# An antibody Fv against a helical YgaB family protein

The starting design is an antibody Fv set against the largely helical surface of a YgaB family protein from Bacillus alveayuensis.

Target sequence: MQSRFDQLVREQLATMEKLLFIQGEMERCQQLQTLLQDDEMIQEVESQISEMRQQLHNIQKTFERQTEEVIKTYQLEHI

Starting design: VH: EVQLQQSGPELEKPGASVKISCKASGYSFSKDAINWVKQSNGKSLEWIGNIIPLVDLISYNQKFKGRATLTVDKSSSTAYMQLKSLTSEDSAVYYCARADRDSLSFDYWGQGTTLTVSS VL: DIQMTQSPASLSASVGETVTITCRASKNISNLLAWYQQKQGKSPQLLVYNANNLEEGVPSRFSGSGSGTQFSLKINSLQPEDFGSYYCQHSAYFPLTFGGGTKLEIK

Here is the predicted structure of the unmutated complex.
Amino acid sequence: MQSRFDQLVREQLATMEKLLFIQGEMERCQQLQTLLQDDEMIQEVESQISEMRQQLHNIQKTFERQTEEVIKTYQLEHI
Amino acid sequence: EVQLQQSGPELEKPGASVKISCKASGYSFSKDAINWVKQSNGKSLEWIGNIIPLVDLISYNQKFKGRATLTVDKSSSTAYMQLKSLTSEDSAVYYCARADRDSLSFDYWGQGTTLTVSS
Amino acid sequence: DIQMTQSPASLSASVGETVTITCRASKNISNLLAWYQQKQGKSPQLLVYNANNLEEGVPSRFSGSGSGTQFSLKINSLQPEDFGSYYCQHSAYFPLTFGGGTKLEIK
Repeated sequence: MQSRFDQLVREQLATMEKLLFIQGEMERCQQLQTLLQDDEMIQEVESQISEMRQQLHNIQKTFERQTEEVIKTYQLEHI
Repeated sequence: EVQLQQSGPELEKPGASVKISCKASGYSFSKDAINWVKQSNGKSLEWIGNIIPLVDLISYNQKFKGRATLTVDKSSSTAYMQLKSLTSEDSAVYYCARADRDSLSFDYWGQGTTLTVSS
Repeated sequence: DIQMTQSPASLSASVGETVTITCRASKNISNLLAWYQQKQGKSPQLLVYNANNLEEGVPSRFSGSGSGTQFSLKINSLQPEDFGSYYCQHSAYFPLTFGGGTKLEIK
């Protein structure tokens, strides 16, 4: 039987994987922009980066909430 | 080995909807984009859009936006492309393809799904 | 959108000949170009990525070259299995677009 703490940690790690992935995709798009010379092309990639930035923000909020729950659950089980 | 297995041929009427599946095996499904491509008249290739399963990050060709819907089921490693409001111009072969994360080139393709739209 | 202009649209050649297919991008796409081969009734297959890198398992008689707006696929010493259609495709930004294709036929 899997404990509540173990479940919360696994969910937090899954969120971390998504966070790191989005950060990597944003970095790739930023590097792509250094190769582009056309303002329209640069602006299109910037729009994609902006969408990813919003998604990153949402994932970060989820990670913070999960971290609070992990800490709270550890304290209750450790007593 | 990497494989992308698509659902079988579809015959539809104008105005209907169709949903084509693409089941992936032989690699970790979640991080590589699945692209969808339309081939008309056995020649012209058009990119419809892609989806990254891990984060449901979706990009559409504006030509298909509003009519095409890309989804994934991560538990079955299956991608789906739904096309609605069909016309005879949608008659084509549809492919799914995996994009390599570094080059963004399509290194593995499904076998294709033939869609015929007729009255 | 980036337009990919591919030429020739069709080409006849004999086994053993060397042929070159070209692709022009309407904007500078650096080296962000792939080449695909499609045999009759089959799915496309990746030949070249990033303009000049051969995909694993592709014979060395294929080579890609070019950068910016001008790209070429060269096939040395044509073999019977090389006949089919060839497509270029850019990956510089969305939408991804393909060339119109080159049908390579046996003479």

All structures and effects on binding described here come from computational prediction, not from experiment. Each chain is numbered sequentially, without an antibody numbering scheme. Binder residues carry the prefix VH or VL; the others belong to the target.

VH gathers K31, I52, L54, V55 and R101 around target F21, with salt bridges from VH K31 to E17 and from VH R101 to E25. VL lies farther along the target, where VL K27 pairs with D38, VL Y93 rests on M41 and E44, and VL F94 meets Q48.

## Round 1: VH K31L/R101H

Both original residues pack against target F21, and they supply the salt bridges to E17 and E25. The variant ranks far lower than the starting design, and no reliable pose emerges. Leucine is uncharged and histidine mostly so, which probably leaves the two glutamates without good partners.

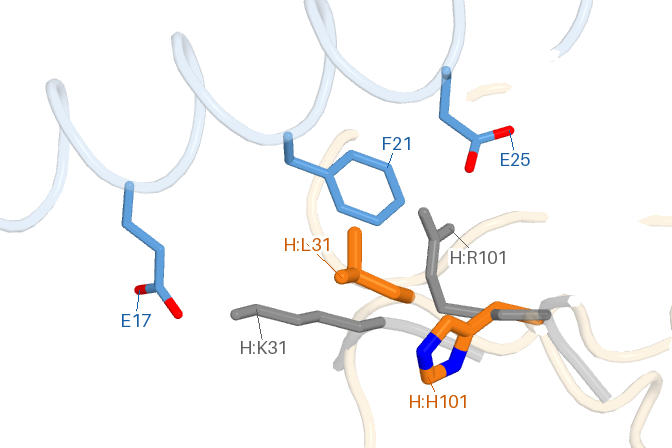
VH K31L/R101H laid onto the earlier pose near E17, F21 and E25, with old side chains gray, new ones orange and target residues blue. Dashes in these pictures mark polar contacts in a single prediction; the discussion ignores those that don't recur across predictions.

## Round 2: VL S30D/P95K

VL S30 only grazes target L35, and VL P95 has no lasting contact. This pair ranks higher and becomes the best design so far. VL D30 settles against L35, while VL K95 forms a salt bridge with E44. VL Y93 also reaches V45, and VH R101 gains a backbone hydrogen bond with R28. A positive charge facing this acidic stretch is a plausible contributor.

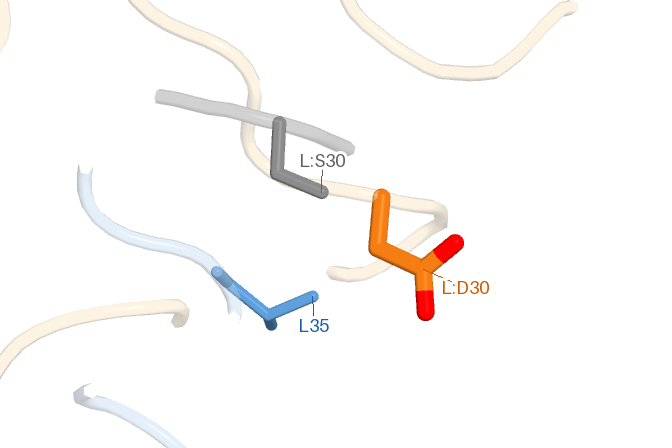
VL S30D beside target L35.

## Round 3: VH S59F/R101V and VL N28S/Y93L

VH S59 and VL N28 brush Q48 and L35, respectively. VH R101 engages F21, E25 and R28, while VL Y93 covers M41, E44 and V45. The result ranks far lower, and the pose shifts. VH F59 packs against Q48, but VL S28 and L93 contribute little contact. VH V101 keeps F21 yet cannot pair with E25, a likely cost that this round shares with round 1.

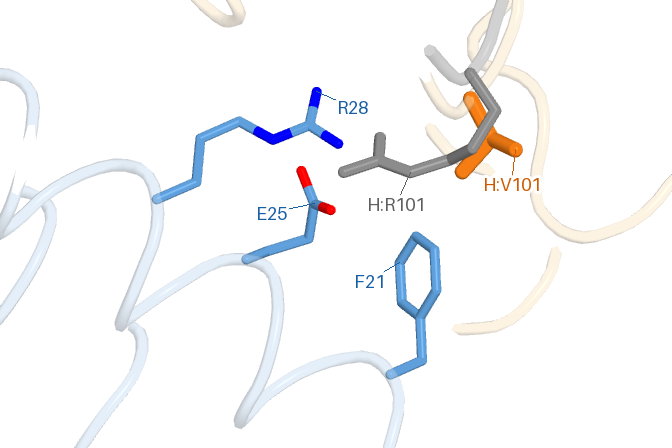
VH R101V with target F21, E25 and R28.

## Round 4: VH L57Y/S59A and VL Y93H/F94L

VH L57 rests on M52, and VH S59 skims Q48. VL Y93 spans M41, E44 and V45, and VL F94 spans C29 and Q48. Together the mutations rank far lower. VH Y57 leaves M52, VH A59 holds nothing, VL H93 gives up M41 and its hydrogen bond to E44, and VL L94 drops C29. Thinner packing at several sites may explain the fall.

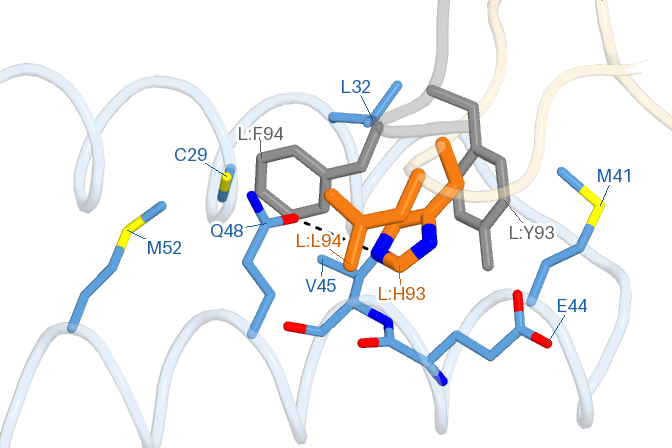
VL Y93H/F94L among target C29, L32, M41, E44, V45, Q48 and M52.

## Round 5: VH D102E and VL D30N/A92S

VL D30 packs on L35, while VH D102 and VL A92 lie at the fringes of R28 and target L32. Though conservative, these changes rank lower. VL N30 hydrogen-bonds to the L35 backbone, and the other two positions remain marginal. VL Y93 trades M41 and V45 for R28, so new polar contacts may not repay the lost hydrophobic packing.

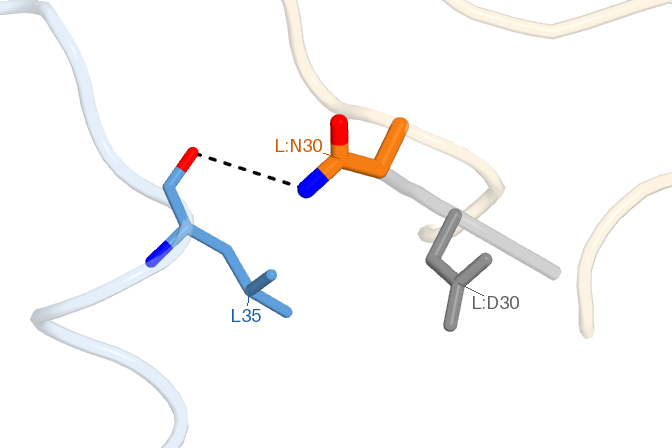
VL D30N beside target L35.

## Round 6: VH L57E/L104D and VL Y93F/F94L

The two VH leucines touch M52 and R28, respectively, and the two VL aromatics cover C29, M41, E44, V45 and Q48. The variant ranks lower. VH D104 forms a salt bridge with R28, and VL F93 and L94 essentially exchange partners. However, VH E57 abandons M52, VH V55 loses its backbone hydrogen bond with Q55, and VL D30 leaves L35. These losses may outweigh the added charge pair.

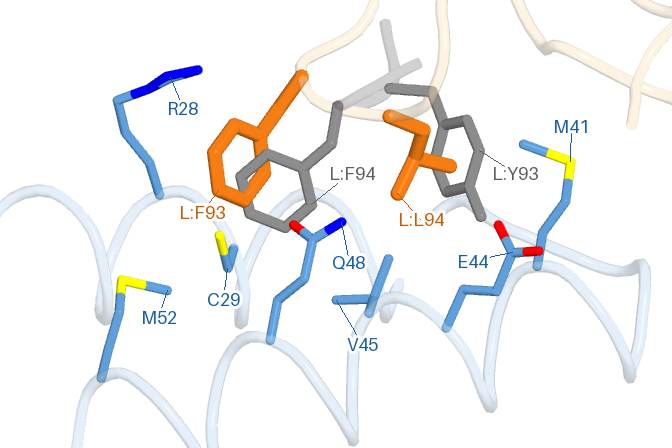
VL Y93F/F94L among target R28, C29, M41, E44, V45, Q48 and M52.

## Round 7: VL A92L/F94L

VL A92 scarcely reaches target L32, while VL F94 lies against C29 and Q48. The ranking is essentially unchanged, and the round 2 design stays. VL L92 now packs on target L32 and M41, VL L94 takes E44 and V45, and VL Y93 turns toward C29 and Q48. The loop seems to redistribute its contacts over much the same surface.

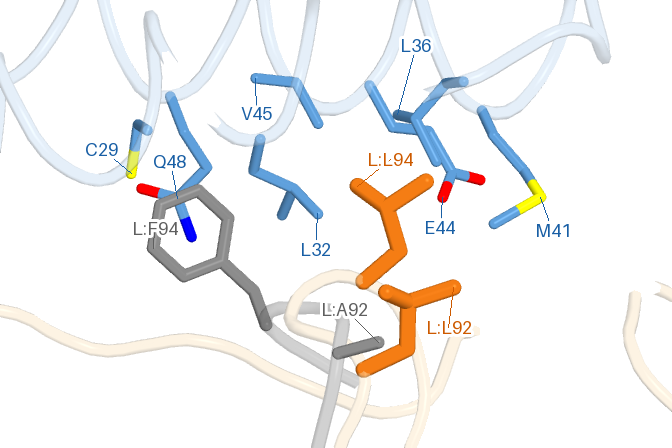
VL A92L/F94L among target C29, L32, L36, M41, E44, V45 and Q48.

## Round 8: VH L54R/R101K

VH L54 nestles against E17, K18 and F21, and VH R101 links F21, E25 and R28. This variant ranks far lower and has no dependable pose. Arginine at VH 54 would put a positive charge beside K18, and lysine at VH 101 keeps the charge but lacks arginine's flat hydrogen-bonding group. Either could be responsible.

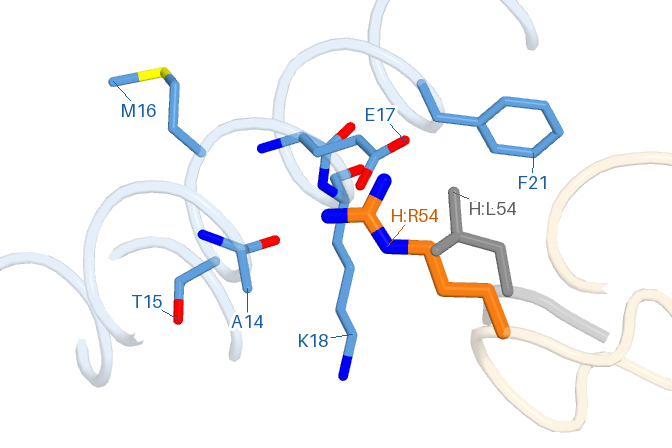
VH L54R laid onto the earlier pose near target E17, K18 and F21.

## Round 9: VH V55H/S59T/D102Y and VL K95R

VH V55 packs on K18, F21 and I22, and VL K95 pairs with E44. VH S59 and D102 make only glancing contacts. Combined, the mutations rank far lower, with no trustworthy placement on the target. A larger, polar histidine may fit poorly beside F21, but there are no new contacts to confirm this.

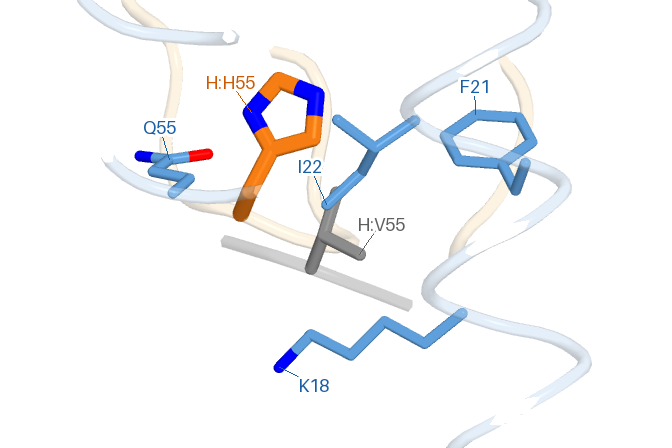
VH V55H with target K18, F21, I22 and Q55.

## Round 10: VH L104W and VL Y93K

VH L104 leans on R28, and VL Y93 covers M41, E44 and V45. The pair ranks about level with the best design so far and is not kept. VH W104 reaches target L32, while VL K93 packs on C29 and forms a salt bridge with E25. Meanwhile, the salt bridge of VL K95 and the backbone hydrogen bond of VH V55 disappear, so gains and losses appear to cancel.

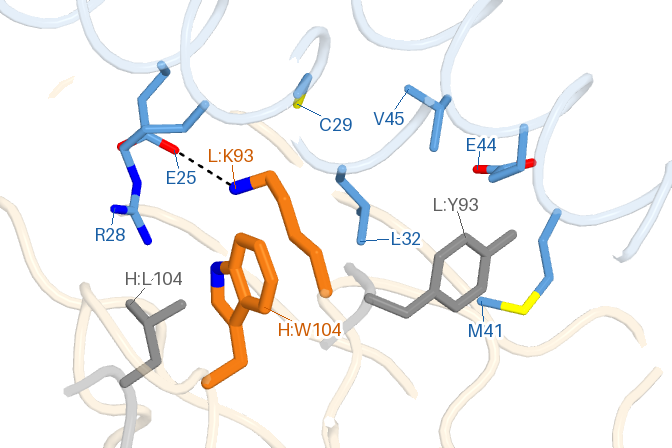
VH L104W and VL Y93K among target E25, R28, C29, L32, M41, E44 and V45.

## Round 11: VL K27R/A92L/Y93P

VL K27 touches M41 and pairs with D38, VL A92 hardly meets target L32, and VL Y93 occupies M41, E44 and V45. The combination ranks higher, and all three mutations carry forward. VL R27 forms salt bridges with both D38 and E40. VL L92 takes over the tyrosine's patch, and VL P93 packs on C29 and target L32. Because VL A92L brings no gain in round 7, the benefit probably depends on its new companions.

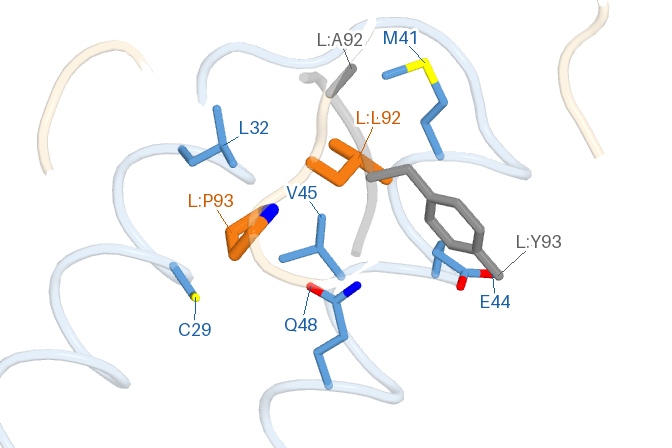
VL A92L/Y93P near target C29, L32, M41, E44, V45 and Q48, with the old binder laid onto the new pose.

## Round 12: VH D102Y and VL R27K/P93M/F94L

In the round 11 design, VH D102 pairs with R28, and VL R27 with D38 and E40. VL P93 touches C29 and target L32, and VL F94 touches Q48 and M52. The variant ranks far lower. Although VL M93 extends to V45 and Q48, VH Y102 loses R28, VL K27 loses E40, and VL L94 leaves M52. The broken salt bridges are likely contributors, perhaps along with the loss of proline's rigidity.

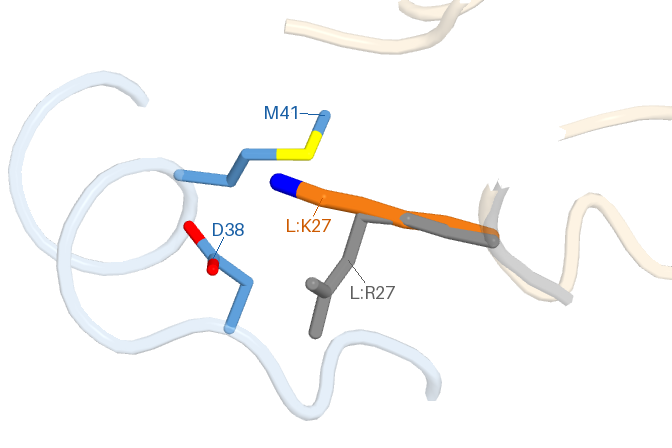
VL R27K near target D38 and M41, with the old binder laid onto the new pose.

## Round 13: VH L54R and VL L92R/F94S

VH L54 sits against E17, K18 and F21, VL L92 against M41, E44 and V45, and VL F94 against Q48 and M52. The outcome ranks far lower, and the pose is uncertain. Making three hydrophobic contacts charged or polar probably disrupts packing on both chains. VH L54R also features in round 8, though neither round tests it alone.

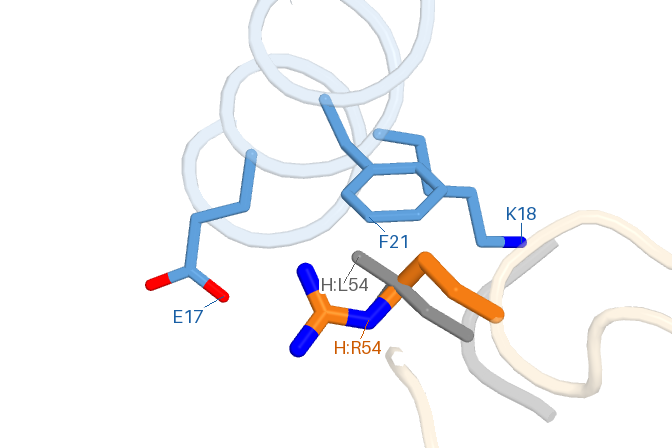
VH L54R with target E17, K18 and F21.

## Round 14: VH D102E and VL L92A

VH D102 holds a salt bridge with R28, and VL L92 covers M41, E44 and V45. This pair ranks far lower, with a shifted pose. VH E102 merely skirts R28, VL A92 just grazes target L32, and VL R27 loses E40. With proline at VL 93, alanine presumably leaves the former tyrosine patch poorly covered, and glutamate's extra length may misplace its charge.

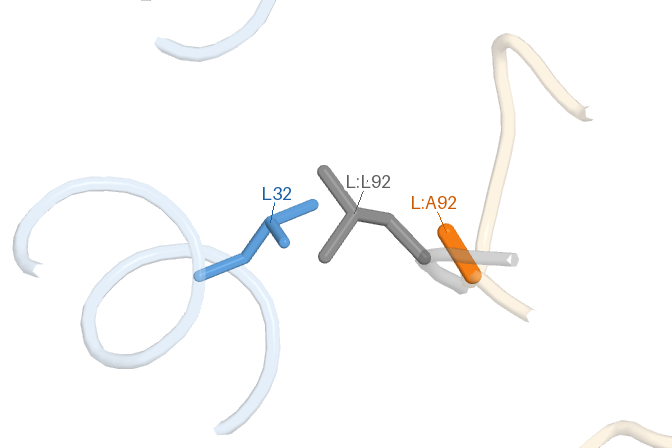
VL L92A near target L32, with the old binder laid onto the new pose.

## Round 15: VH K31Y and VL N31S/F94L/L96T

VH K31 pairs with E17 and touches F21, and VL F94 packs on Q48 and M52. VL N31 and L96 have no persistent target contacts. The set ranks higher and is kept. VH Y31 hydrogen-bonds to E17 while packing on F21, suggesting that E17 accepts a neutral polar partner. VL L94 retains both neighbors and adds a backbone hydrogen bond with Q48. VL S31 and T96 stay out of contact, so the contacts cannot explain any part they play.

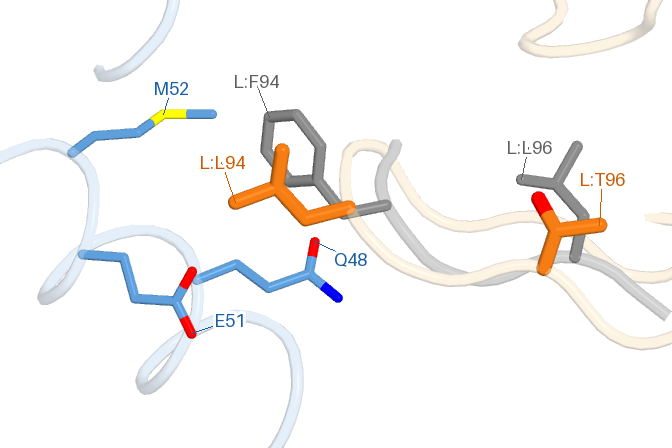
VL F94L/L96T near target Q48, E51 and M52.

## The final design

The round 15 design is the best overall, combining the mutations of rounds 2, 11 and 15. It ranks far higher than the start, and its interface is predicted with confidence.

Final sequences: VH: EVQLQQSGPELEKPGASVKISCKASGYSFSYDAINWVKQSNGKSLEWIGNIIPLVDLISYNQKFKGRATLTVDKSSSTAYMQLKSLTSEDSAVYYCARADRDSLSFDYWGQGTTLTVSS VL: DIQMTQSPASLSASVGETVTITCRASRNIDSLLAWYQQKQGKSPQLLVYNANNLEEGVPSRFSGSGSGTQFSLKINSLQPEDFGSYYCQHSLPLKTTFGGGTKLEIK

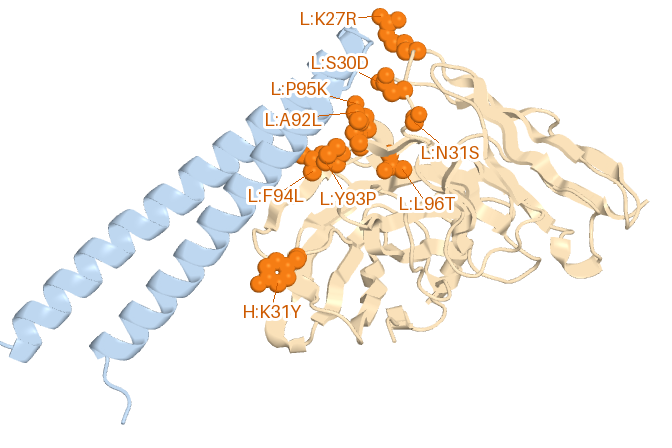
The final complex, with the target pale blue, the binder pale orange and side chains that differ from the start as orange spheres.

## What this target wants from a binder

The predictions favor two packed regions supported by complementary charges, although no mutation is tested alone. Around target F21, they favor compact hydrophobic residues at VH 52, 54 and 55, with tyrosine at VH 31 also reaching E17. On the VL side, they favor leucine at VL 92 over M41 and V45, proline at VL 93 against C29 and target L32, and leucine or phenylalanine at VL 94 against Q48 and M52. Leucine at VH 57 also covers M52.

The favored charge pairs are VH R101 with E25, VH D102 with R28, VL R27 with D38 and E40, and VL K95 with E44. Aspartate at VL 30 meets the target loop at L36 and Q37.

The modelled results argue against replacing VH R101 or D102, even with the same charge, against arginine at VH 54 or histidine at VH 55, and against leaving M41, V45 or M52 poorly covered. An extra salt bridge is not expected to strengthen binding reliably when it comes at the cost of existing contacts.